Mutations in an antibody Fv modelled against an archaeal ester cyclase

The starting design is an antibody Fv that sits across two parts of an archaeal ester cyclase, with its heavy chain mainly on the target's strands and its light chain mainly on the helices. All structures here are predictions, and every effect on binding is computed from them, not measured. Residues are numbered sequentially along each chain, not by an antibody scheme.

Target: MAHTPSESERLARDYLESVWNQRGYAEIPSLVSASFVMYDPTAPAGDVSGPRGEVHGPDGLETFVRGVVAGFPDFHVTVRRMLSDGDVVMYDGRLRLTHEGTFFGIPPTGRRVEVRYMGQIEVADGAIEEHRVYPPVLEIAEQLGLTSLAVVPYLPRLTWGLLTRRR

Starting design: VH: QVQLQQSGPGLVKPSGTLSLTCAVSGASISDEYYWSWVRQSPGRGLEWIGGILDDGIAKYSPSLKSRVTMSVDQPKNQFSLHLTSVTAADTAVYYCARFDFKSGYWGQGTLVTVSS VL: DIQLTQSPSSLSVSVGDRVTITCRASQAIRKFLAWYQQKPGKAPKLLLYAADTLQSGVPSRFSGSGSGTDFTLTISSLQPEDFATYYCQHNSYEVFFGGGTKVEIK

The predicted pose of the binder on its target:
Amino acid sequence: MAHTPSESERLARDYLESVWNQRGYAEIPSLVSASFVMYDPTAPAGDVSGPRGEVHGPDGLETFVRGVVAGFPDFHVTVRRMLSDGDVVMYDGRLRLTHEGTFFGIPPTGRRVEVRYMGQIEVADGAIEEHRVYPPVLEIAEQLGLTSLAVVPYLPRLTWGLLTRRR
Amino acid sequence: QVQLQQSGPGLVKPSGTLSLTCAVSGASISDEYYWSWVRQSPGRGLEWIGGILDDGIAKYSPSLKSRVTMSVDQPKNQFSLHLTSVTAADTAVYYCARFDFKSGYWGQGTLVTVSS
Amino acid sequence: DIQLTQSPSSLSVSVGDRVTITCRASQAIRKFLAWYQQKPGKAPKLLLYAADTLQSGVPSRFSGSGSGTDFTLTISSLQPEDFATYYCQHNSYEVFFGGGTKVEIK
């Protein structure tokens, strides 16, 4: 049976491309709802974005995407597969990134990250209401060298960054 | 500059297999884009056939899915189209292409005629 | 599935005329529509993307408008090199093309 993309799948693809791949911050209010929430374990707490692990509203999303791109200027998500059931979209994403900038307090390692991750997007009234990501955090940390003895010189800065992200 | 150069036979017998190859220069096949094939038959418009990522994940037009496969040759920086069980209705100009948000790169086109 | 319907299918026009071509999507596609120009024996060439944004090197006499389902390509003053076939395109999971509009000399 051939897969025919739903309206929700098309909106999810447009959101990932326009906001994340094209840095289309001006498009955010037309793509996501005012009550938008993204769940990402790497998201720091912030006055604009919200509590740790959460990104609230169009302004929080812009702030978060800018922070990710600052750490990984070559950020690009490739959707490998996408399926939906009604307003819920699930996708298989691929990232091939280089840690060339400061990523939420973590100084650049110069290392590449190549991982796949799962994402979920929920649509309501023609806008993205929720975006949840399930990244392989341990695999990413290993590729960045953050789980080996090589991190010892950075431990004070890493510890401070983690403590300052607590609520 | 991204350039797409097509090769492959322009004549295929009915019930045979149409096979075309597209060589990519000015970019890597491993860049984060789907590499596509499009055809244009006489008197008809443009018809997307499918697209493939460098790791082999492919998406195909539902109308052609049962007869089409695509492949990537990363060492040669190339991707290929195979369309099986061809008939006269498959006679068309075939293009390889890369579509992204801000651009569309096309090969030069190959007229493939299905004839005895 | 999305269908893109172009109209008219052909035009007979003179140099200097204002040309308007429409593309209607069967479902809302926001501004994710591109316009291509194709001359005989050549591959299509991108003119506009995101409904209204000119590609680099495309003359300013070309303009686009629309959002949602109804889109327009306008050539403000047709030049001899503008006699061609024009296609609209929407790129998502699948890629969709309009049926084309042939602009030919009167």

Heavy-chain Glu32, Asp54 and Asp55 form salt bridges with a basic patch made of target Arg80, Arg94 and Arg96, while heavy-chain Tyr34 hydrogen-bonds to the strand backbone. Light-chain Ile2 and Gln27 meet target Arg10, and light-chain Phe32 and Tyr93 rest against target Asp14 and Arg13, respectively. Each mutant is compared with the parent, the best design up to that point.

Heavy-chain L53Y replaces a CDR-H2 leucine that lies against target Thr78 and Arg80. The change is predicted to hurt binding severely, and the parent is kept. The mutant cannot be placed reliably on the target, so crowding by the larger ring is only a possible explanation.

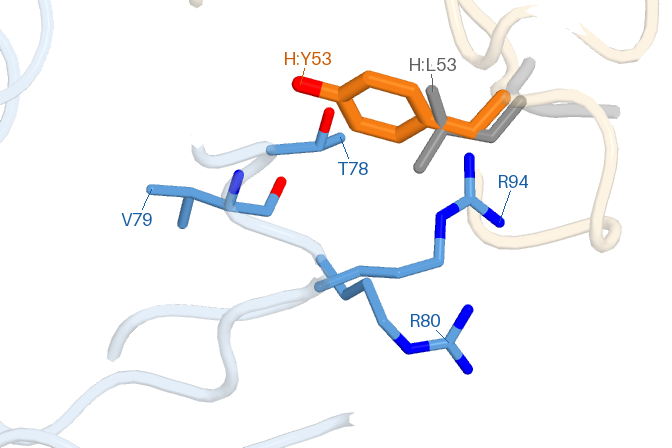
Heavy-chain L53Y laid onto the parent's pose, with the old side chain gray, the new one orange, and target Thr78, Val79, Arg80 and Arg94 blue. The close-ups each come from a single predicted structure, whose polar contacts are dashed; the text counts only contacts that most of the models share.

Heavy-chain E32N alters a CDR-H1 glutamate that touches target His76, hydrogen-bonds to Thr78 and pairs with Arg94 and Arg96. Predicted affinity rises sharply, and this mutant becomes the parent. Asn32 hydrogen-bonds to the backbone of target His76 and Arg94 and to the Thr78 and Arg94 side chains, while its own backbone also engages Thr78. A short, neutral amide apparently fits these strands well enough to outweigh the lost salt bridges.

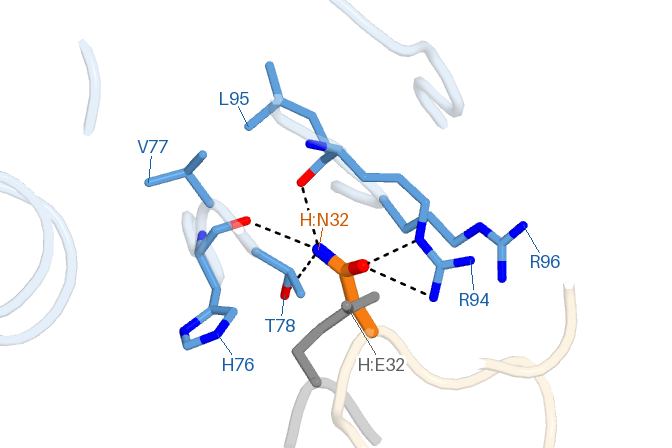
Heavy-chain E32N beside target His76, Thr78, Arg94 and Arg96.

Heavy-chain Y34S removes a ring that leans on target Thr78 and hydrogen-bonds to the backbone of Val79 and Arg80. The mutant is expected to bind less well and is dropped. Ser34 makes no lasting contact, and heavy-chain Asn32 loses hydrogen bonds too. Serine keeps a hydroxyl but is probably too short to bring it to the strand.

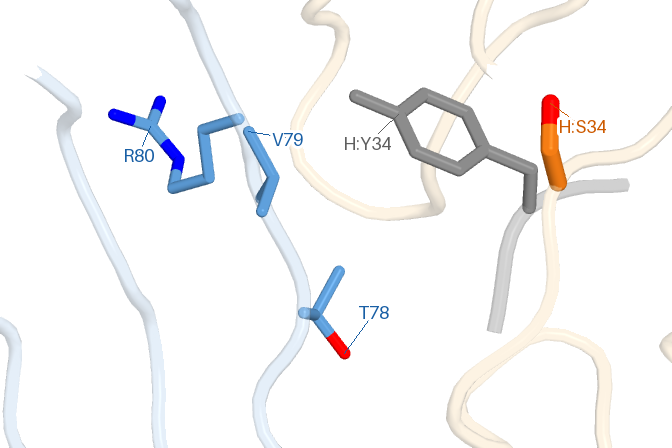
Heavy-chain Y34S with target Thr78, Val79 and Arg80.

Heavy-chain N32T exchanges the asparagine bonded to target His76, Thr78 and Arg94 for another small polar residue. With threonine in place, modelled binding is far worse, so asparagine stays. No dependable pose emerges, although the result suggests that a branched alcohol cannot stand in for the amide.

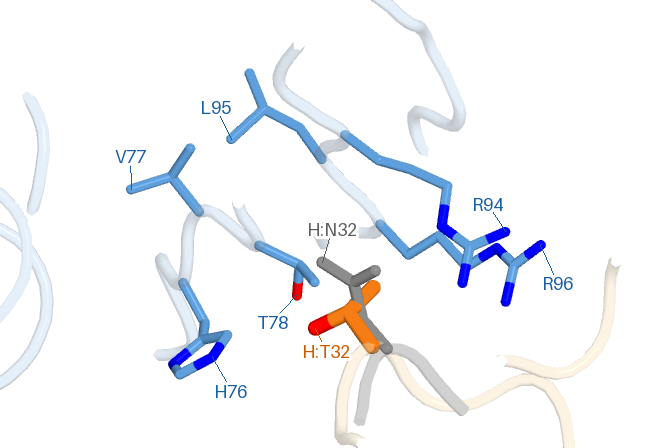
Heavy-chain N32T near target His76, Thr78, Arg94 and Arg96.

Heavy-chain Y33E/light-chain S92N changes a tyrosine resting on target His76 and a CDR-L3 serine that grazes target Arg13. The pair is predicted to help binding, and both are carried forward. Light-chain Asn92 lies against target Arg10 and Arg13 and hydrogen-bonds to Arg10 and Asp14, while light-chain Glu94 gains a salt bridge to Arg10. Heavy-chain Glu33 sits near the like charge of target Glu17, and heavy-chain Asn32 gives up part of its hydrogen bonding. The new helix contacts may explain the gain, but neither mutation is tested alone.

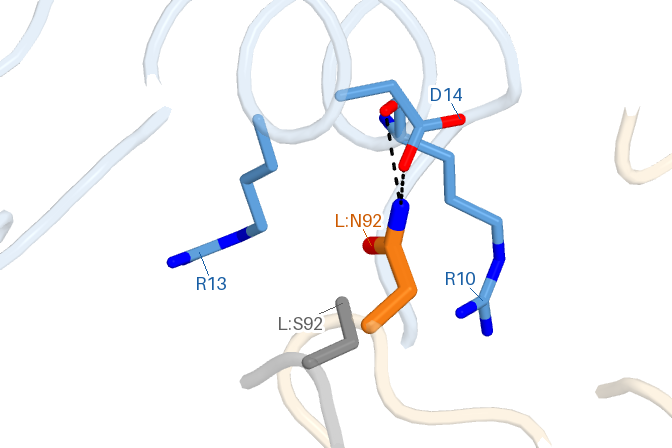
Light-chain S92N with target Arg10, Arg13 and Asp14.

Heavy-chain S30Q lengthens a serine that only brushes target Arg96. Computed affinity stays about where it was, and the parent is retained. Glutamine makes the same marginal contact, which suggests that this side chain contributes little at the rim of the interface.

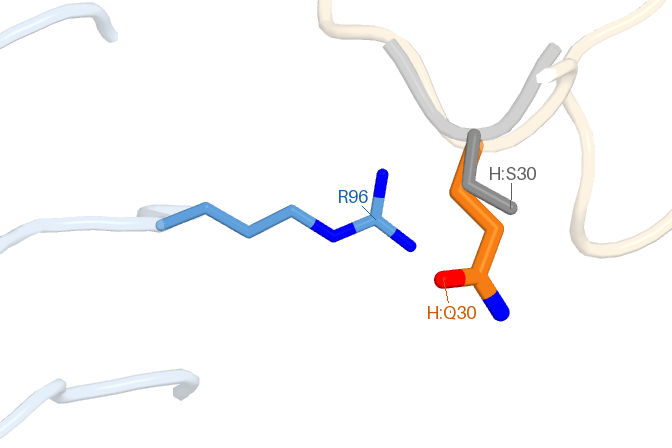
Heavy-chain S30Q beside target Arg96.

Heavy-chain N32L replaces the asparagine, which now touches target His76 and bonds through its backbone to Thr78. The prediction is much weaker binding, and the mutation is discarded. Leu32 keeps the backbone bond and settles against target Arg94, Leu95 and Arg96, but heavy-chain Asp31 loses its bond to Arg94 and heavy-chain Asp54 its salt bridge to Arg96. A nonpolar group of similar size seems to disturb the polar network around these arginines.

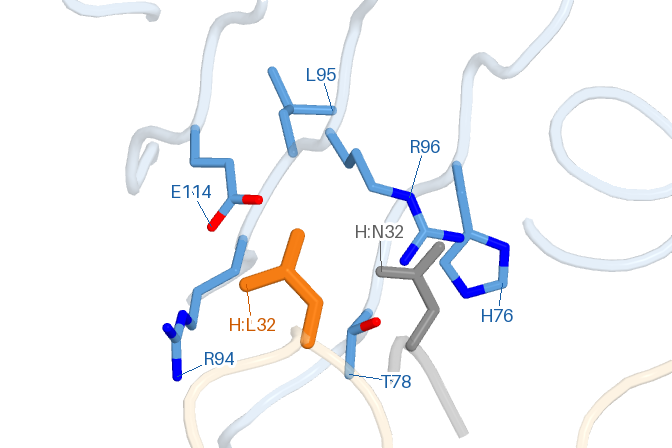
Heavy-chain N32L among target His76, Thr78, Arg94, Leu95 and Arg96.

Light-chain N92Y puts a ring in place of the amide that engages target Arg10, Arg13 and Asp14. With tyrosine there, the Fv is expected to bind worse, and the parent stands. Tyr92 merely rests on Asp14, and the salt bridge from light-chain Glu94 to target Arg10 disappears. The bulky ring probably cannot reproduce the close hydrogen bonding of asparagine along the helix.

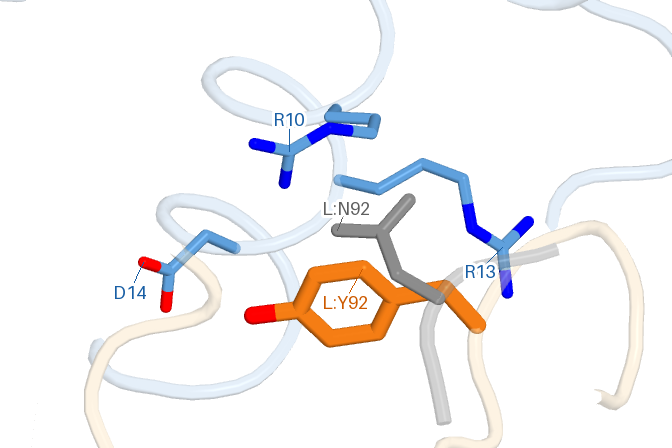
Light-chain N92Y with target Arg10, Arg13 and Asp14.

Heavy-chain I57T/light-chain N92Y combines that same substitution with a change to an isoleucine lying against target Arg80. Together they are predicted to hurt binding greatly, and neither is kept. Thr57 still touches Arg80 and adds a hydrogen bond, but Tyr92 hardly reaches target Arg13, and heavy-chain Tyr34 loses its bond to the Arg80 backbone. The loss exceeds that of N92Y alone, suggesting that threonine adds a cost, at least in this combination.

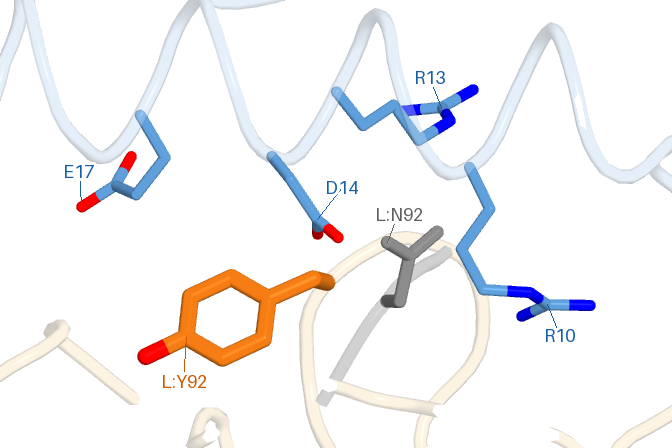
Light-chain N92Y in the double mutant, with target Arg10, Arg13, Asp14 and Glu17.

Heavy-chain L53I/light-chain F32I alters a leucine touching target Thr78 and a CDR-L1 phenylalanine covering target Asp14 and Ser18. Modelled affinity falls, and the parent is unchanged. Heavy-chain Ile53 shifts to target Arg80 and light-chain Ile32 to target Glu17, while heavy-chain Asp55 loses its salt bridge to target Arg94. Both sites remain hydrophobic, so shape probably matters, though the loss cannot be assigned to either one.

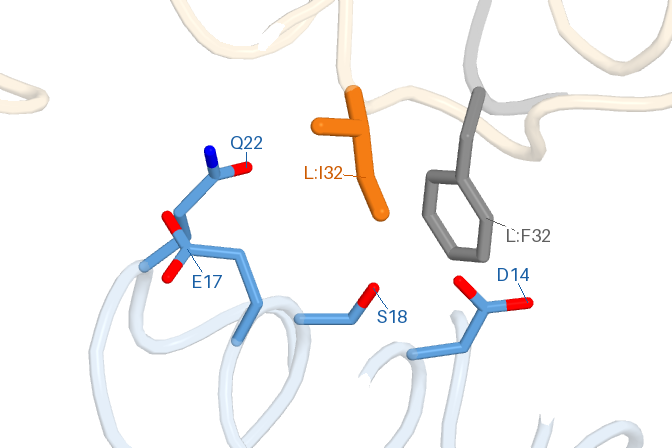
Light-chain F32I near target Asp14, Glu17, Ser18 and Gln22.

Heavy-chain F99L shrinks a CDR-H3 residue that has no consistent contact with the target. The prediction is stronger binding, and the mutant becomes the parent. Leu99 does not engage the target either, although heavy-chain Leu53 regains contact with target Arg80. The contacts do not readily explain the gain, which may arise indirectly from packing within the Fv.

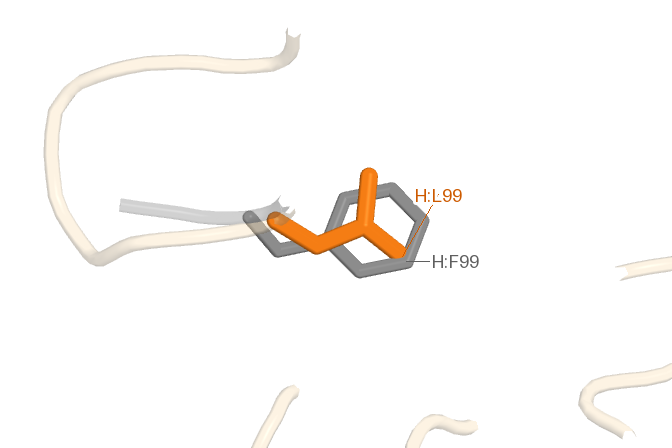
Heavy-chain F99L, with no target residue close enough to be drawn.

Heavy-chain K59W replaces a CDR-H2 lysine that makes no stable contact with the target. With tryptophan in place, computed binding is worse, so lysine is kept. Trp59 reaches target Arg80, but the backbone of heavy-chain Asp31 loses its hydrogen bonds to target Arg94 and Arg96. The added bulk may shift how the heavy chain sits on the strands.

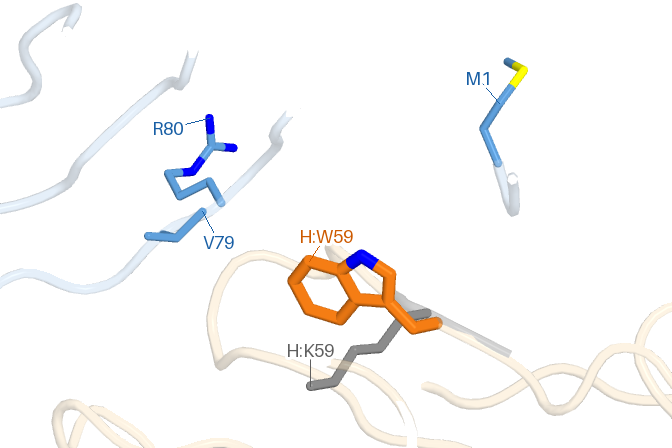
Heavy-chain K59W with target Met1, Val79 and Arg80.

Heavy-chain S30D/light-chain E94K changes the serine that skims target Arg96 and reverses the charge of the glutamate paired with target Arg10. The combination is predicted to hurt binding severely and is set aside. Asp30 bonds to Arg96 through its backbone, but Lys94 only grazes target His3 and Pro5, and heavy-chain Asp31 loses its backbone bonds. Losing the Arg10 salt bridge is a plausible cause, although the mutations are not separated.

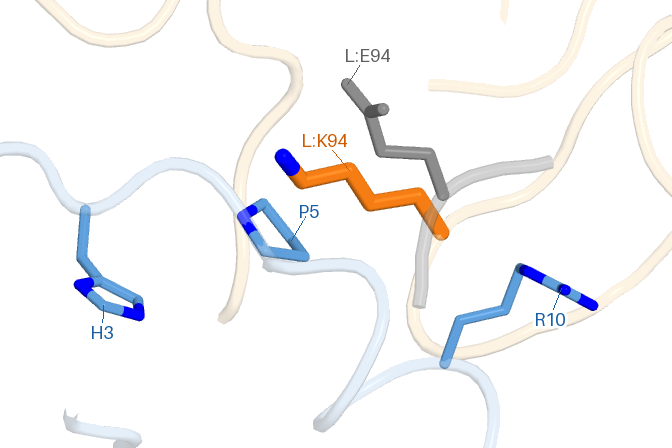
Light-chain E94K near target His3, Pro5 and Arg10.

Heavy-chain Y34R replaces the tyrosine bonded to the backbone of target Val79 and Arg80. Predicted affinity falls, and tyrosine stays. Arg34 retains the Val79 bond but not the one to Arg80, and it brings positive charge close to target Arg13. Taken with the serine mutant, this suggests that the site needs reach without a positive charge.

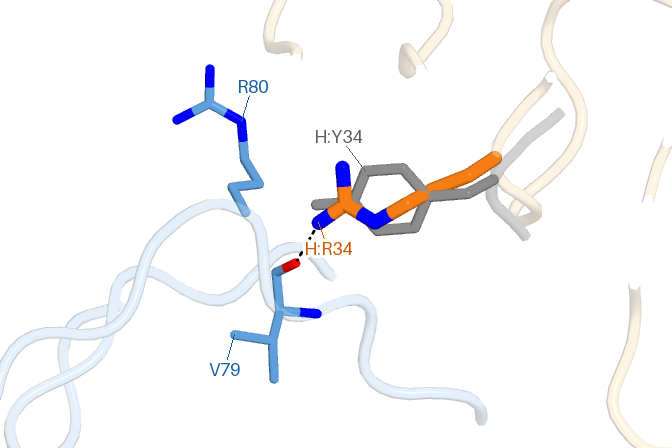
Heavy-chain Y34R beside target Val79 and Arg80.

Heavy-chain D31N neutralizes an aspartate whose backbone hydrogen-bonds to target Arg94 and Arg96. Binding is expected to weaken, and the mutation is not adopted. Asn31 keeps the same bonds, so its direct contacts do not account for the loss. The aspartate may supply longer-range attraction to the basic patch.

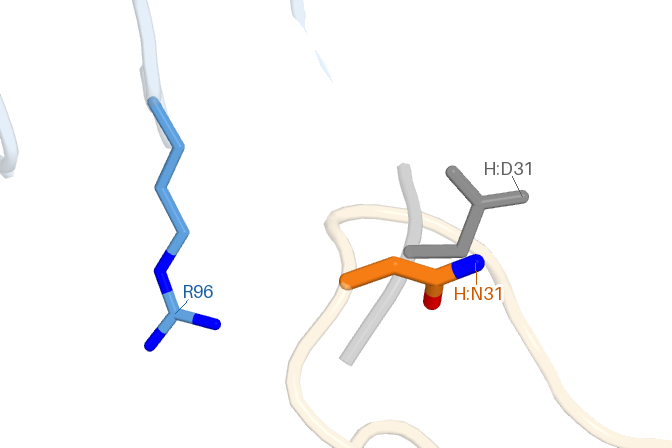
Heavy-chain D31N beside target Arg96.

The best design carries heavy-chain E32N/Y33E/F99L and light-chain S92N. It is predicted to bind far better than the starting design, and its interface is modelled with confidence.

Final design: VH: QVQLQQSGPGLVKPSGTLSLTCAVSGASISDNEYWSWVRQSPGRGLEWIGGILDDGIAKYSPSLKSRVTMSVDQPKNQFSLHLTSVTAADTAVYYCARLDFKSGYWGQGTLVTVSS VL: DIQLTQSPSSLSVSVGDRVTITCRASQAIRKFLAWYQQKPGKAPKLLLYAADTLQSGVPSRFSGSGSGTDFTLTISSLQPEDFATYYCQHNNYEVFFGGGTKVEIK

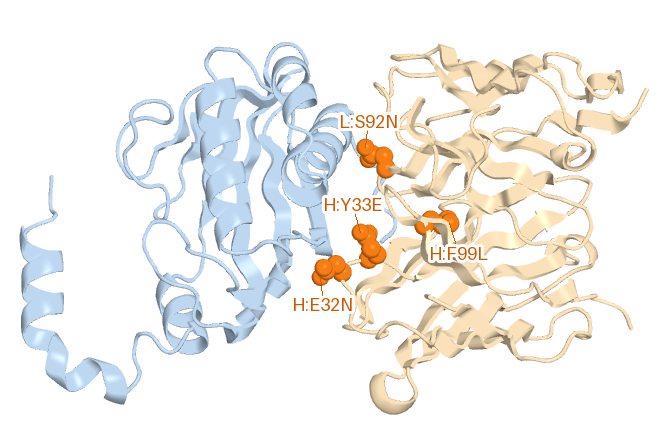
The whole final complex, with the target pale blue, the Fv pale orange and the side chains that differ from the start as orange spheres.

On the target's strands, the predictions favor acidic residues at heavy-chain positions 31, 54 and 55, facing the patch of Arg80, Arg94 and Arg96. Among these acids, heavy-chain position 32 does best with asparagine, well ahead of glutamate, threonine or leucine. Heavy-chain Tyr34 provides the reach to the strand backbone, while heavy-chain Leu53 and Ile57 supply aliphatic packing around target Thr78 and Arg80. Away from direct contact, leucine is preferred to phenylalanine at heavy-chain position 99.

On the helices, the predictions favor a small amide at light-chain position 92 for target Arg10 and Asp14. Less directly, they support an acid at light-chain position 94 and an aromatic ring at light-chain position 32. They argue against large aromatics at heavy-chain positions 53 and 59 or light-chain position 92, and against positive charge near target Arg10 and Arg13.